Side-chain replacements in a nanobody against a Clostridium acetyltransferase

The site on this Clostridium acetyltransferase posed a problem of mixed chemistry. Its strands presented hydrophobic side chains among polar and charged ones, with acidic residues in an adjoining loop, so a binder had to cover nonpolar surface without stranding hydrogen-bonding groups. All structures and binding changes described here were computed rather than measured.

Target sequence: MAEIKEGNHKFYIGADEDNIKAVVTYMDSGENNIILDHTFVSPELRGKNIGQQLVKRVVDFARQHNKKIIPQCWFAEEEFVSHKEYEDVWFK

Starting nanobody: QVQLVESGGGLVQVGGSLRLSCVVSGSVKNVVFVGWYRQAPGKRREMVADISRSGYTDYAGSVKGRFTISRDNAKKTSYLQMNNVKPEDTGVYYCRLLSSDSYWGQGTQVTVSS

Numbering ran sequentially along each chain, not by an antibody convention. In the starting model, all three of the binder's CDR loops and part of its framework met the target. Each trial was built on and compared with the parent, the best design up to that point.

After R53S+L98F, the binder was predicted to hold the target more tightly than the starting design did. In CDR3, Leu98 had rested on the target's Val23 and Thr25, and Phe98 extended this to Lys10 and Ile20. In CDR2, Ser53 gave up arginine's hydrogen bond to the target's Ile20 backbone and only grazed its Phe40. Wider nonpolar coverage was a plausible cause, though the replacements were not separated. Both were carried forward.

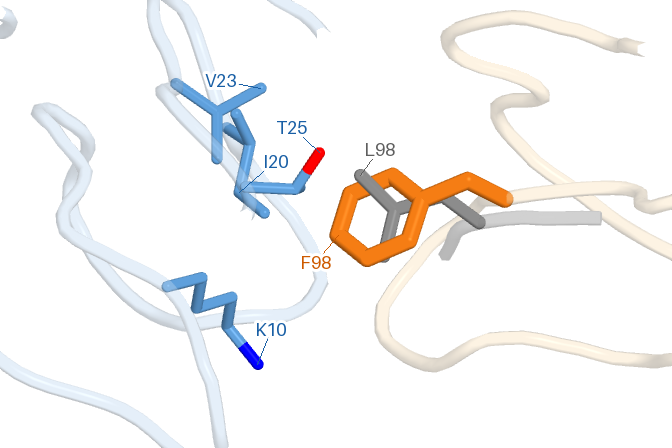
L98F beside the target's Lys10, Ile20, Val23 and Thr25, with the old side chain gray, the new one orange and target residues blue. Each close-up shows one of several predicted models, with close polar atoms joined by dashes; some don't hold up in repeat predictions, and the text doesn't count them.

Variant D58W+S100H gave a predicted affinity loss. Trp58 in CDR2 lay against the target's Gln72, Cys73 and Trp74 but lacked aspartate's hydrogen bond to the Trp74 backbone. His100 in CDR3 kept serine's contacts and added a bond to the target's Asp18. The lost backbone bond may have outweighed these additions.

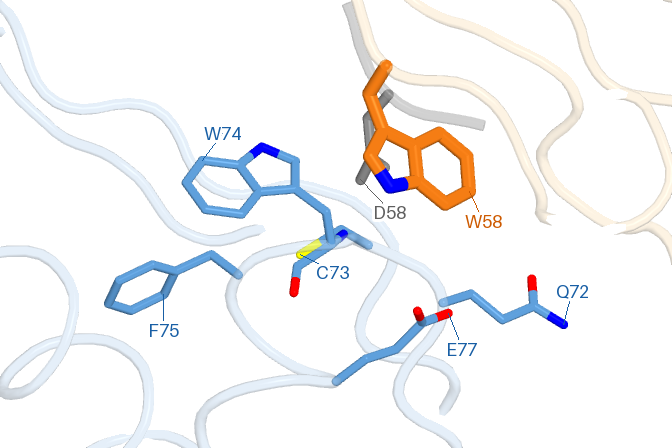
D58W near the target's Gln72, Cys73 and Trp74.

In silico, the affinity of S53A+F98Y declined relative to the parent. Ala53 had no stable target contact. Tyr98 hydrogen-bonded to the target's Lys10 but no longer covered Ile20 or Val23, and the binder's Phe33 left the target's Thr25. The added hydroxyl may have drawn the ring off the hydrophobic patch.

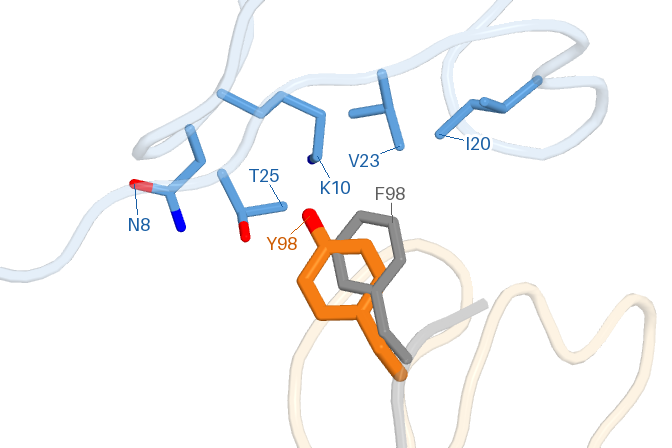
F98Y with the target's Lys10, Ile20, Val23 and Thr25.

Compared with the parent, the binder carrying Y56E+R96F showed a large loss of predicted affinity. No reliable bound arrangement emerged. In the parent, Tyr56 in CDR2 had made no lasting contact, whereas Arg96 in CDR3 had formed a salt bridge with the target's Asp37. Removing that charge pair seemed the likelier cause.

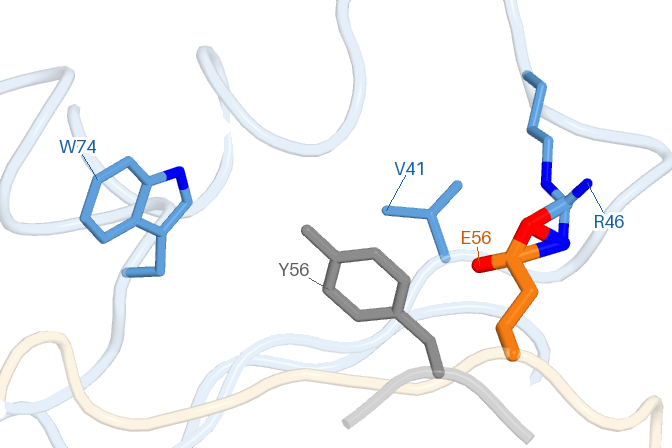
Y56E near the target's Val41, Arg46 and Trp74.

After V32N+F33L+S100L, the binder was expected to hold on more loosely than the parent. Its placement was too uncertain to read new contacts. In the parent's CDR1, Val32 had touched the target's Phe40, and Phe33 its Thr25 and His38, while Ser100 had met its Lys10 and Glu17. No single replacement could be blamed.

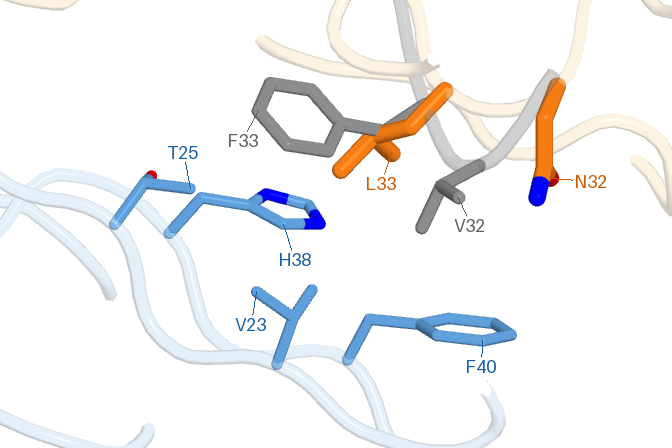
V32N+F33L laid onto the parent's pose, beside the target's Thr25, His38 and Phe40.

Variant S52H+S100N came out at roughly predicted parity. His52 in CDR2 sat against the target's Phe40, as serine had. Asn100 kept the backbone hydrogen bond to the target's Lys10, which needs no particular side chain, and traded Glu17 contact for a bond to Asp18. Gains and losses elsewhere apparently helped balance the account, and the parent was retained.

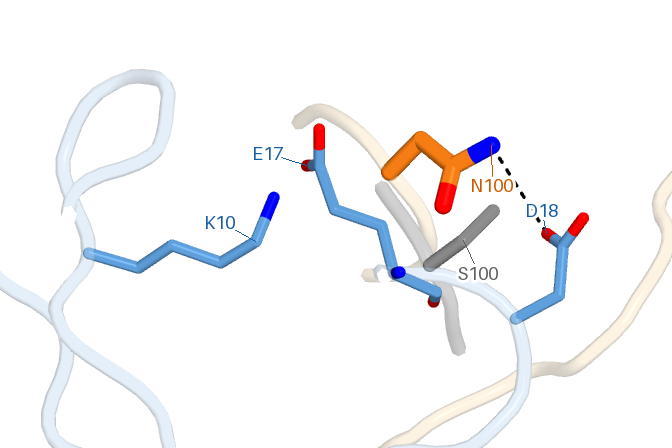
S100N with the target's Lys10, Glu17 and Asp18.

The computed affinity of D58E+S100Y fell below the parent's. Tyr100 reproduced serine's contacts. Glu58, however, lost both the packing on the target's Cys73 and Trp74 and the bond to the Trp74 backbone, merely brushing Thr39. Since the charge was unchanged, this suggested that aspartate's shorter reach mattered.

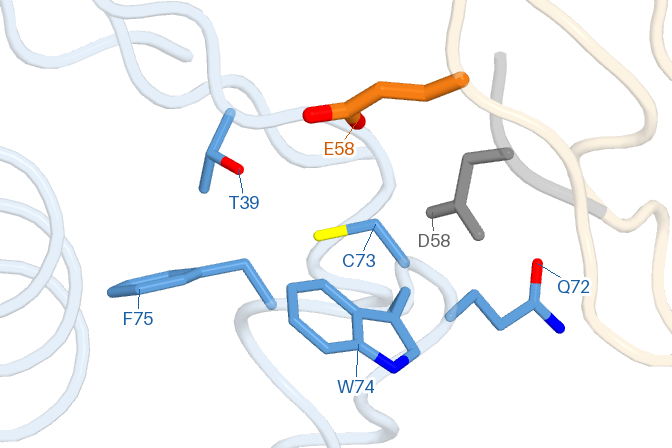
D58E near the target's Thr39, Cys73 and Trp74.

Against the parent, the binder carrying S52W+F98Y showed a steep drop in predicted affinity. It could not be placed on the target with confidence. Tryptophan may have been too bulky where Ser52 had met the target's Phe40, but Tyr98 had already appeared in one losing variant and could have contributed.

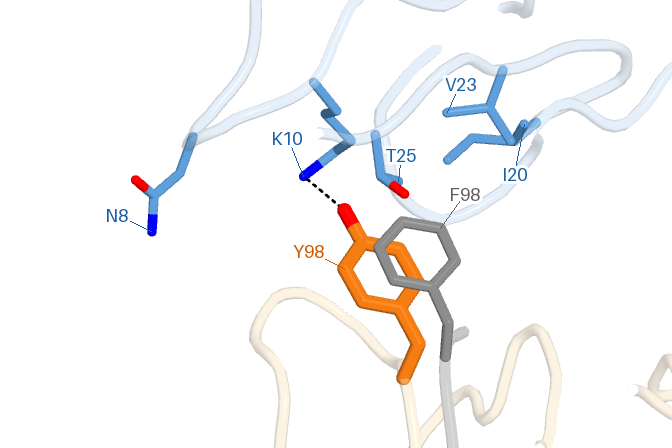
F98Y beside the target's Lys10, Ile20, Val23 and Thr25.

After D50N+S54N+S99W, the modelled binder gripped more tightly than the parent. In CDR2, Asn50 preserved aspartate's contacts with the target's His38 and added a hydrogen bond to the Asp37 backbone, something an amide donor can do. Asn54 lost serine's bond to the target's Arg46, and Trp99 in CDR3 only skimmed the surface. The binder's Asp101 gained a bond to the target's Asn8. Credit could not be divided, and all three entered the parent.

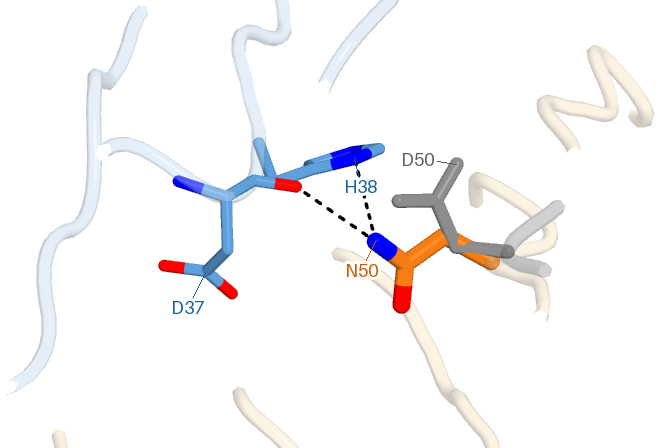
D50N with the target's Asp37 and His38.

Variant F98H produced a loss in predicted affinity. Like tyrosine, histidine hydrogen-bonded to the target's Lys10 and stayed on Thr25 while abandoning Ile20 and Val23. New hydrogen bonds elsewhere did not compensate. This lone replacement supported the inference that the patch preferred a nonpolar ring.

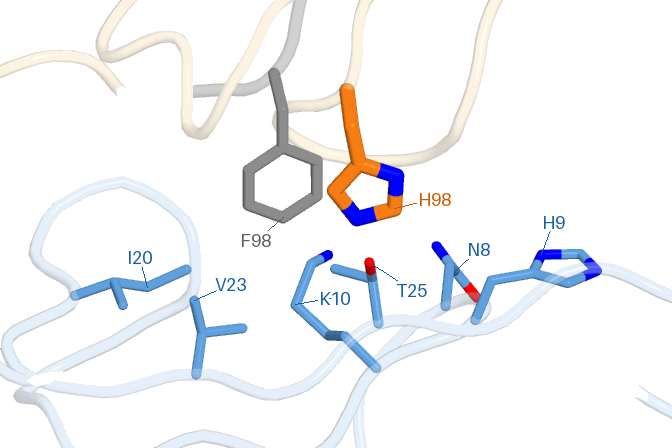
F98H with the target's Lys10, Ile20, Val23 and Thr25.

In silico, the affinity of F33L+N50Y+S52F declined sharply from the parent's. The binder shifted on the target. Leu33 left the target's Thr25 and His38, which Tyr50 now contacted, and Phe52 lay on its Val23 and Phe40. The framework's Met47 lost its backbone bond to the target's Gln72. The redistributed bulk seemed to have forced a poorer fit.

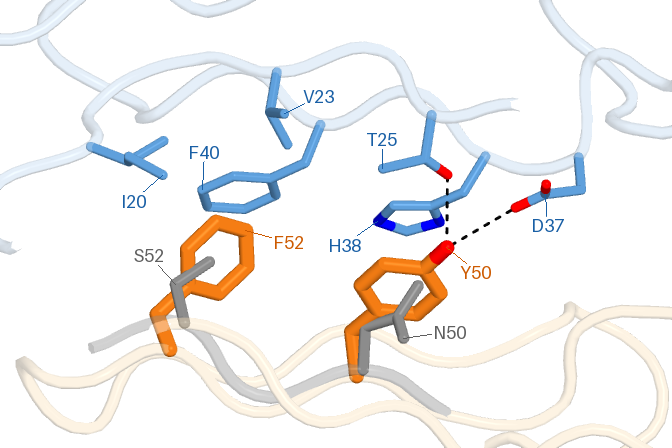
N50Y+S52F with the parent laid onto the new pose, near the target's Val23, Thr25, Asp37, His38 and Phe40.

Compared with the parent, the binder carrying S52D showed a predicted gain in affinity. Asp52 stayed against the target's Phe40 but dropped the hydrogen bond that Ser52 made to His38 in this parent. The binder's Asn54 settled onto the target's Pro43. These contacts did not clearly explain the improvement, but it belonged to this one replacement, which was kept.

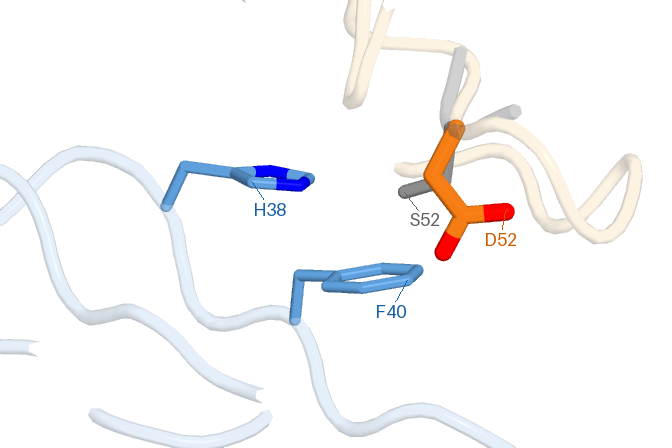
S52D beside the target's His38 and Phe40.

After F33L alone, the binder was predicted to hold on far more loosely than the parent. Phe33 had spanned the target's Thr25 and His38, whereas leucine reached only His38. A new bond from the binder's Arg96 to Thr25 did not rescue it. Hydrophobicity was apparently insufficient without the broad, flat ring.

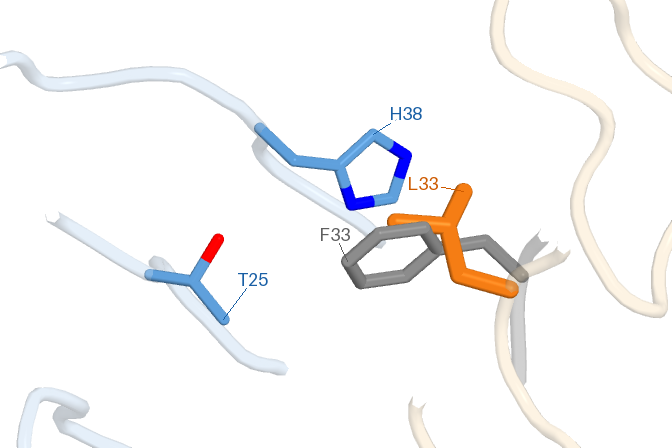
F33L with the target's Thr25 and His38.

Variant N50D+W99S, which restored two starting residues, gave a predicted affinity gain. Asp50 hydrogen-bonded to the target's His38, replacing Asn50's bond to the Asp37 backbone. Ser99 was as marginal a contact as tryptophan had been, and the binder's Asp101 lost its bond to the target's Asn8. Asp50 may have been useful because Ser52's bond to His38 was gone, although the pair was not separated. This became the parent.

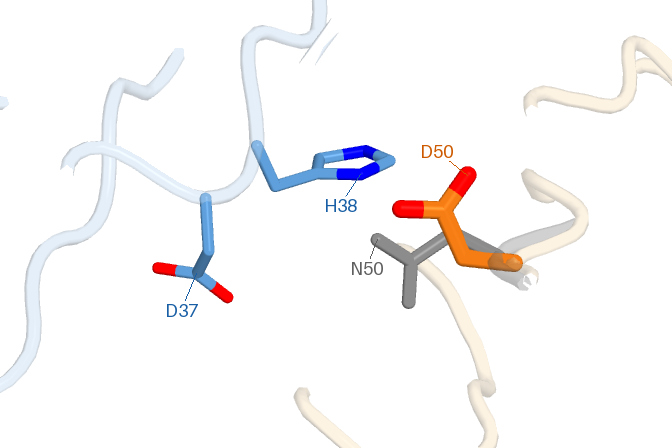
N50D with the target's Asp37 and His38.

The computed affinity of N54S+F98L declined relative to the parent. Ser54 exchanged contact with the target's Pro43 for a hydrogen bond to Arg46. Leu98 touched only the target's Val23, one corner of the patch that phenylalanine had covered. This agreed with the value of Phe98, without excluding a part for Asn54.

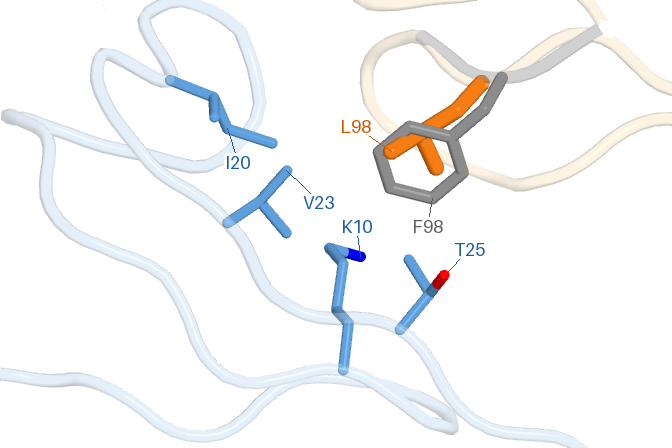
F98L with the target's Lys10, Ile20, Val23 and Thr25.

Set against the parent, the binder carrying F33T showed a large predicted loss of affinity. Thr33 hydrogen-bonded to the target's His38 but left Thr25. The binder's Asp50 lost its own bond to His38, and its Phe98 moved toward that residue, away from the target's Lys10 and Ile20. Phe33 thus appeared to support its neighbors as well.

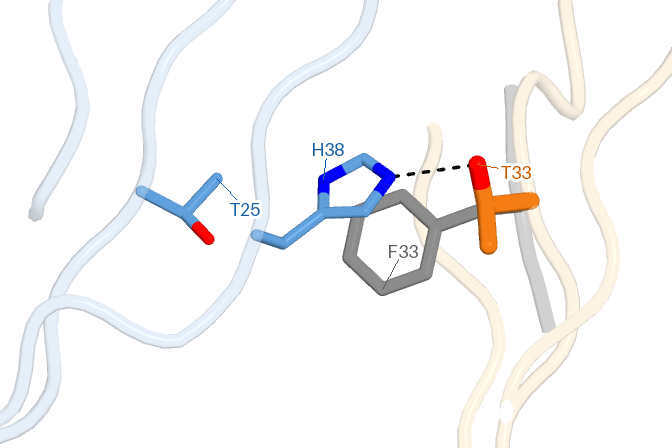
F33T with the target's Thr25 and His38.

After F33N+D101H, the binder was expected to hold on much more loosely than the parent. No dependable complex was obtained. Asp101 in CDR3 had scarcely reached the target's Asn8, so losing the ring over Thr25 and His38 was the more probable cause, consistent with the single replacements of Phe33.

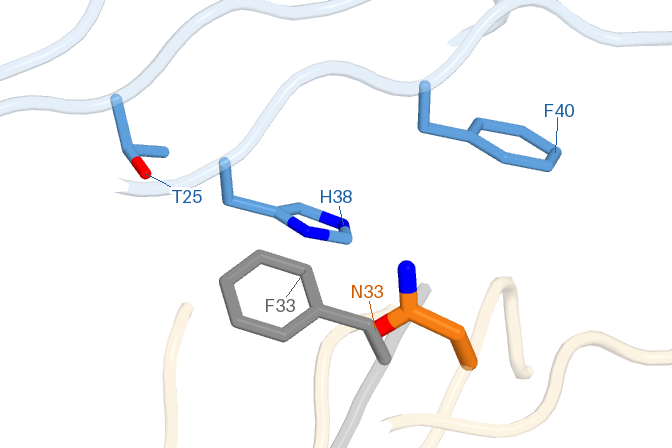
F33N near the target's Thr25, His38 and Phe40.

Variant R96H+D101N brought a large loss in predicted affinity. His96, shorter than arginine and mostly uncharged, made no salt bridge to the target's Asp37 and only grazed His38. Asn101 had no persistent contact, and the binder's Phe33 slipped off the target's Thr25. As with R96F, the broken charge pair was the leading suspect, though neither trial isolated it.

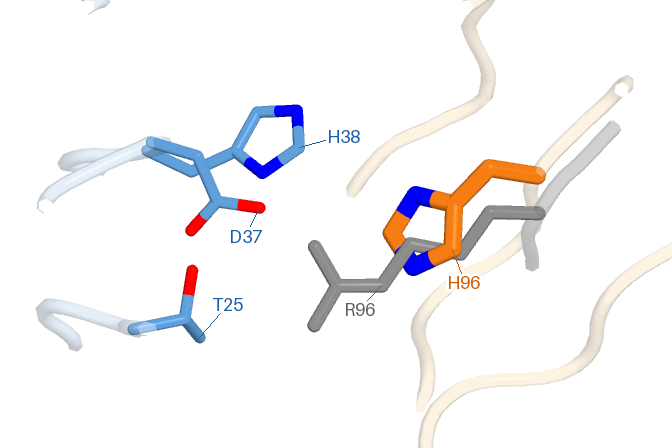
R96H with the target's Thr25, Asp37 and His38.

The best design overall was the parent formed by N50D+W99S, which differed from the start by S52D+R53S+S54N+L98F. Its predicted binding was far better than the starting design's, and its interface was modelled with confidence.

Final sequence: QVQLVESGGGLVQVGGSLRLSCVVSGSVKNVVFVGWYRQAPGKRREMVADIDSNGYTDYAGSVKGRFTISRDNAKKTSYLQMNNVKPEDTGVYYCRLFSSDSYWGQGTQVTVSS

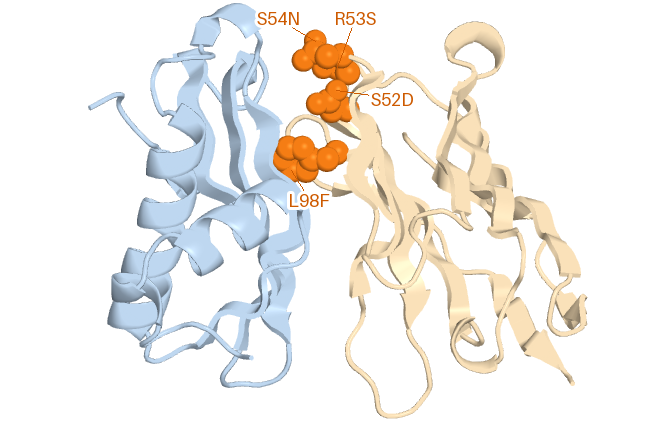
The whole final complex, with the target pale blue, the binder pale orange and side chains differing from the start as orange spheres.

For this target, the predictions favored two phenylalanines on the binder: Phe33 across the target's Thr25 and His38, and Phe98 over its Lys10, Ile20, Val23 and Thr25. Single replacements supported both. Less directly, they favored a long positive side chain at 96 for the target's Asp37 and a short carboxylate at 58 for its Trp74 backbone.

In CDR2, the preferred combination was compact and polar, with Asp50 bonding to the target's His38, Asp52 against its Phe40, serine at 53 and Asn54 on its Pro43. Binder position 100 bonded to the target's Lys10 through the backbone, and no variant there improved on serine. The framework's Tyr37, Arg44, Met47 and Trp104 also met the target but were never varied.

The predictions argued against smaller side chains at binder position 33, polar rings or leucine at 98, and probably removing the charge at 96, lengthening 58 or placing large hydrophobic rings at 52. They did not favor a new hydrogen bond bought at the cost of either phenylalanine's packing.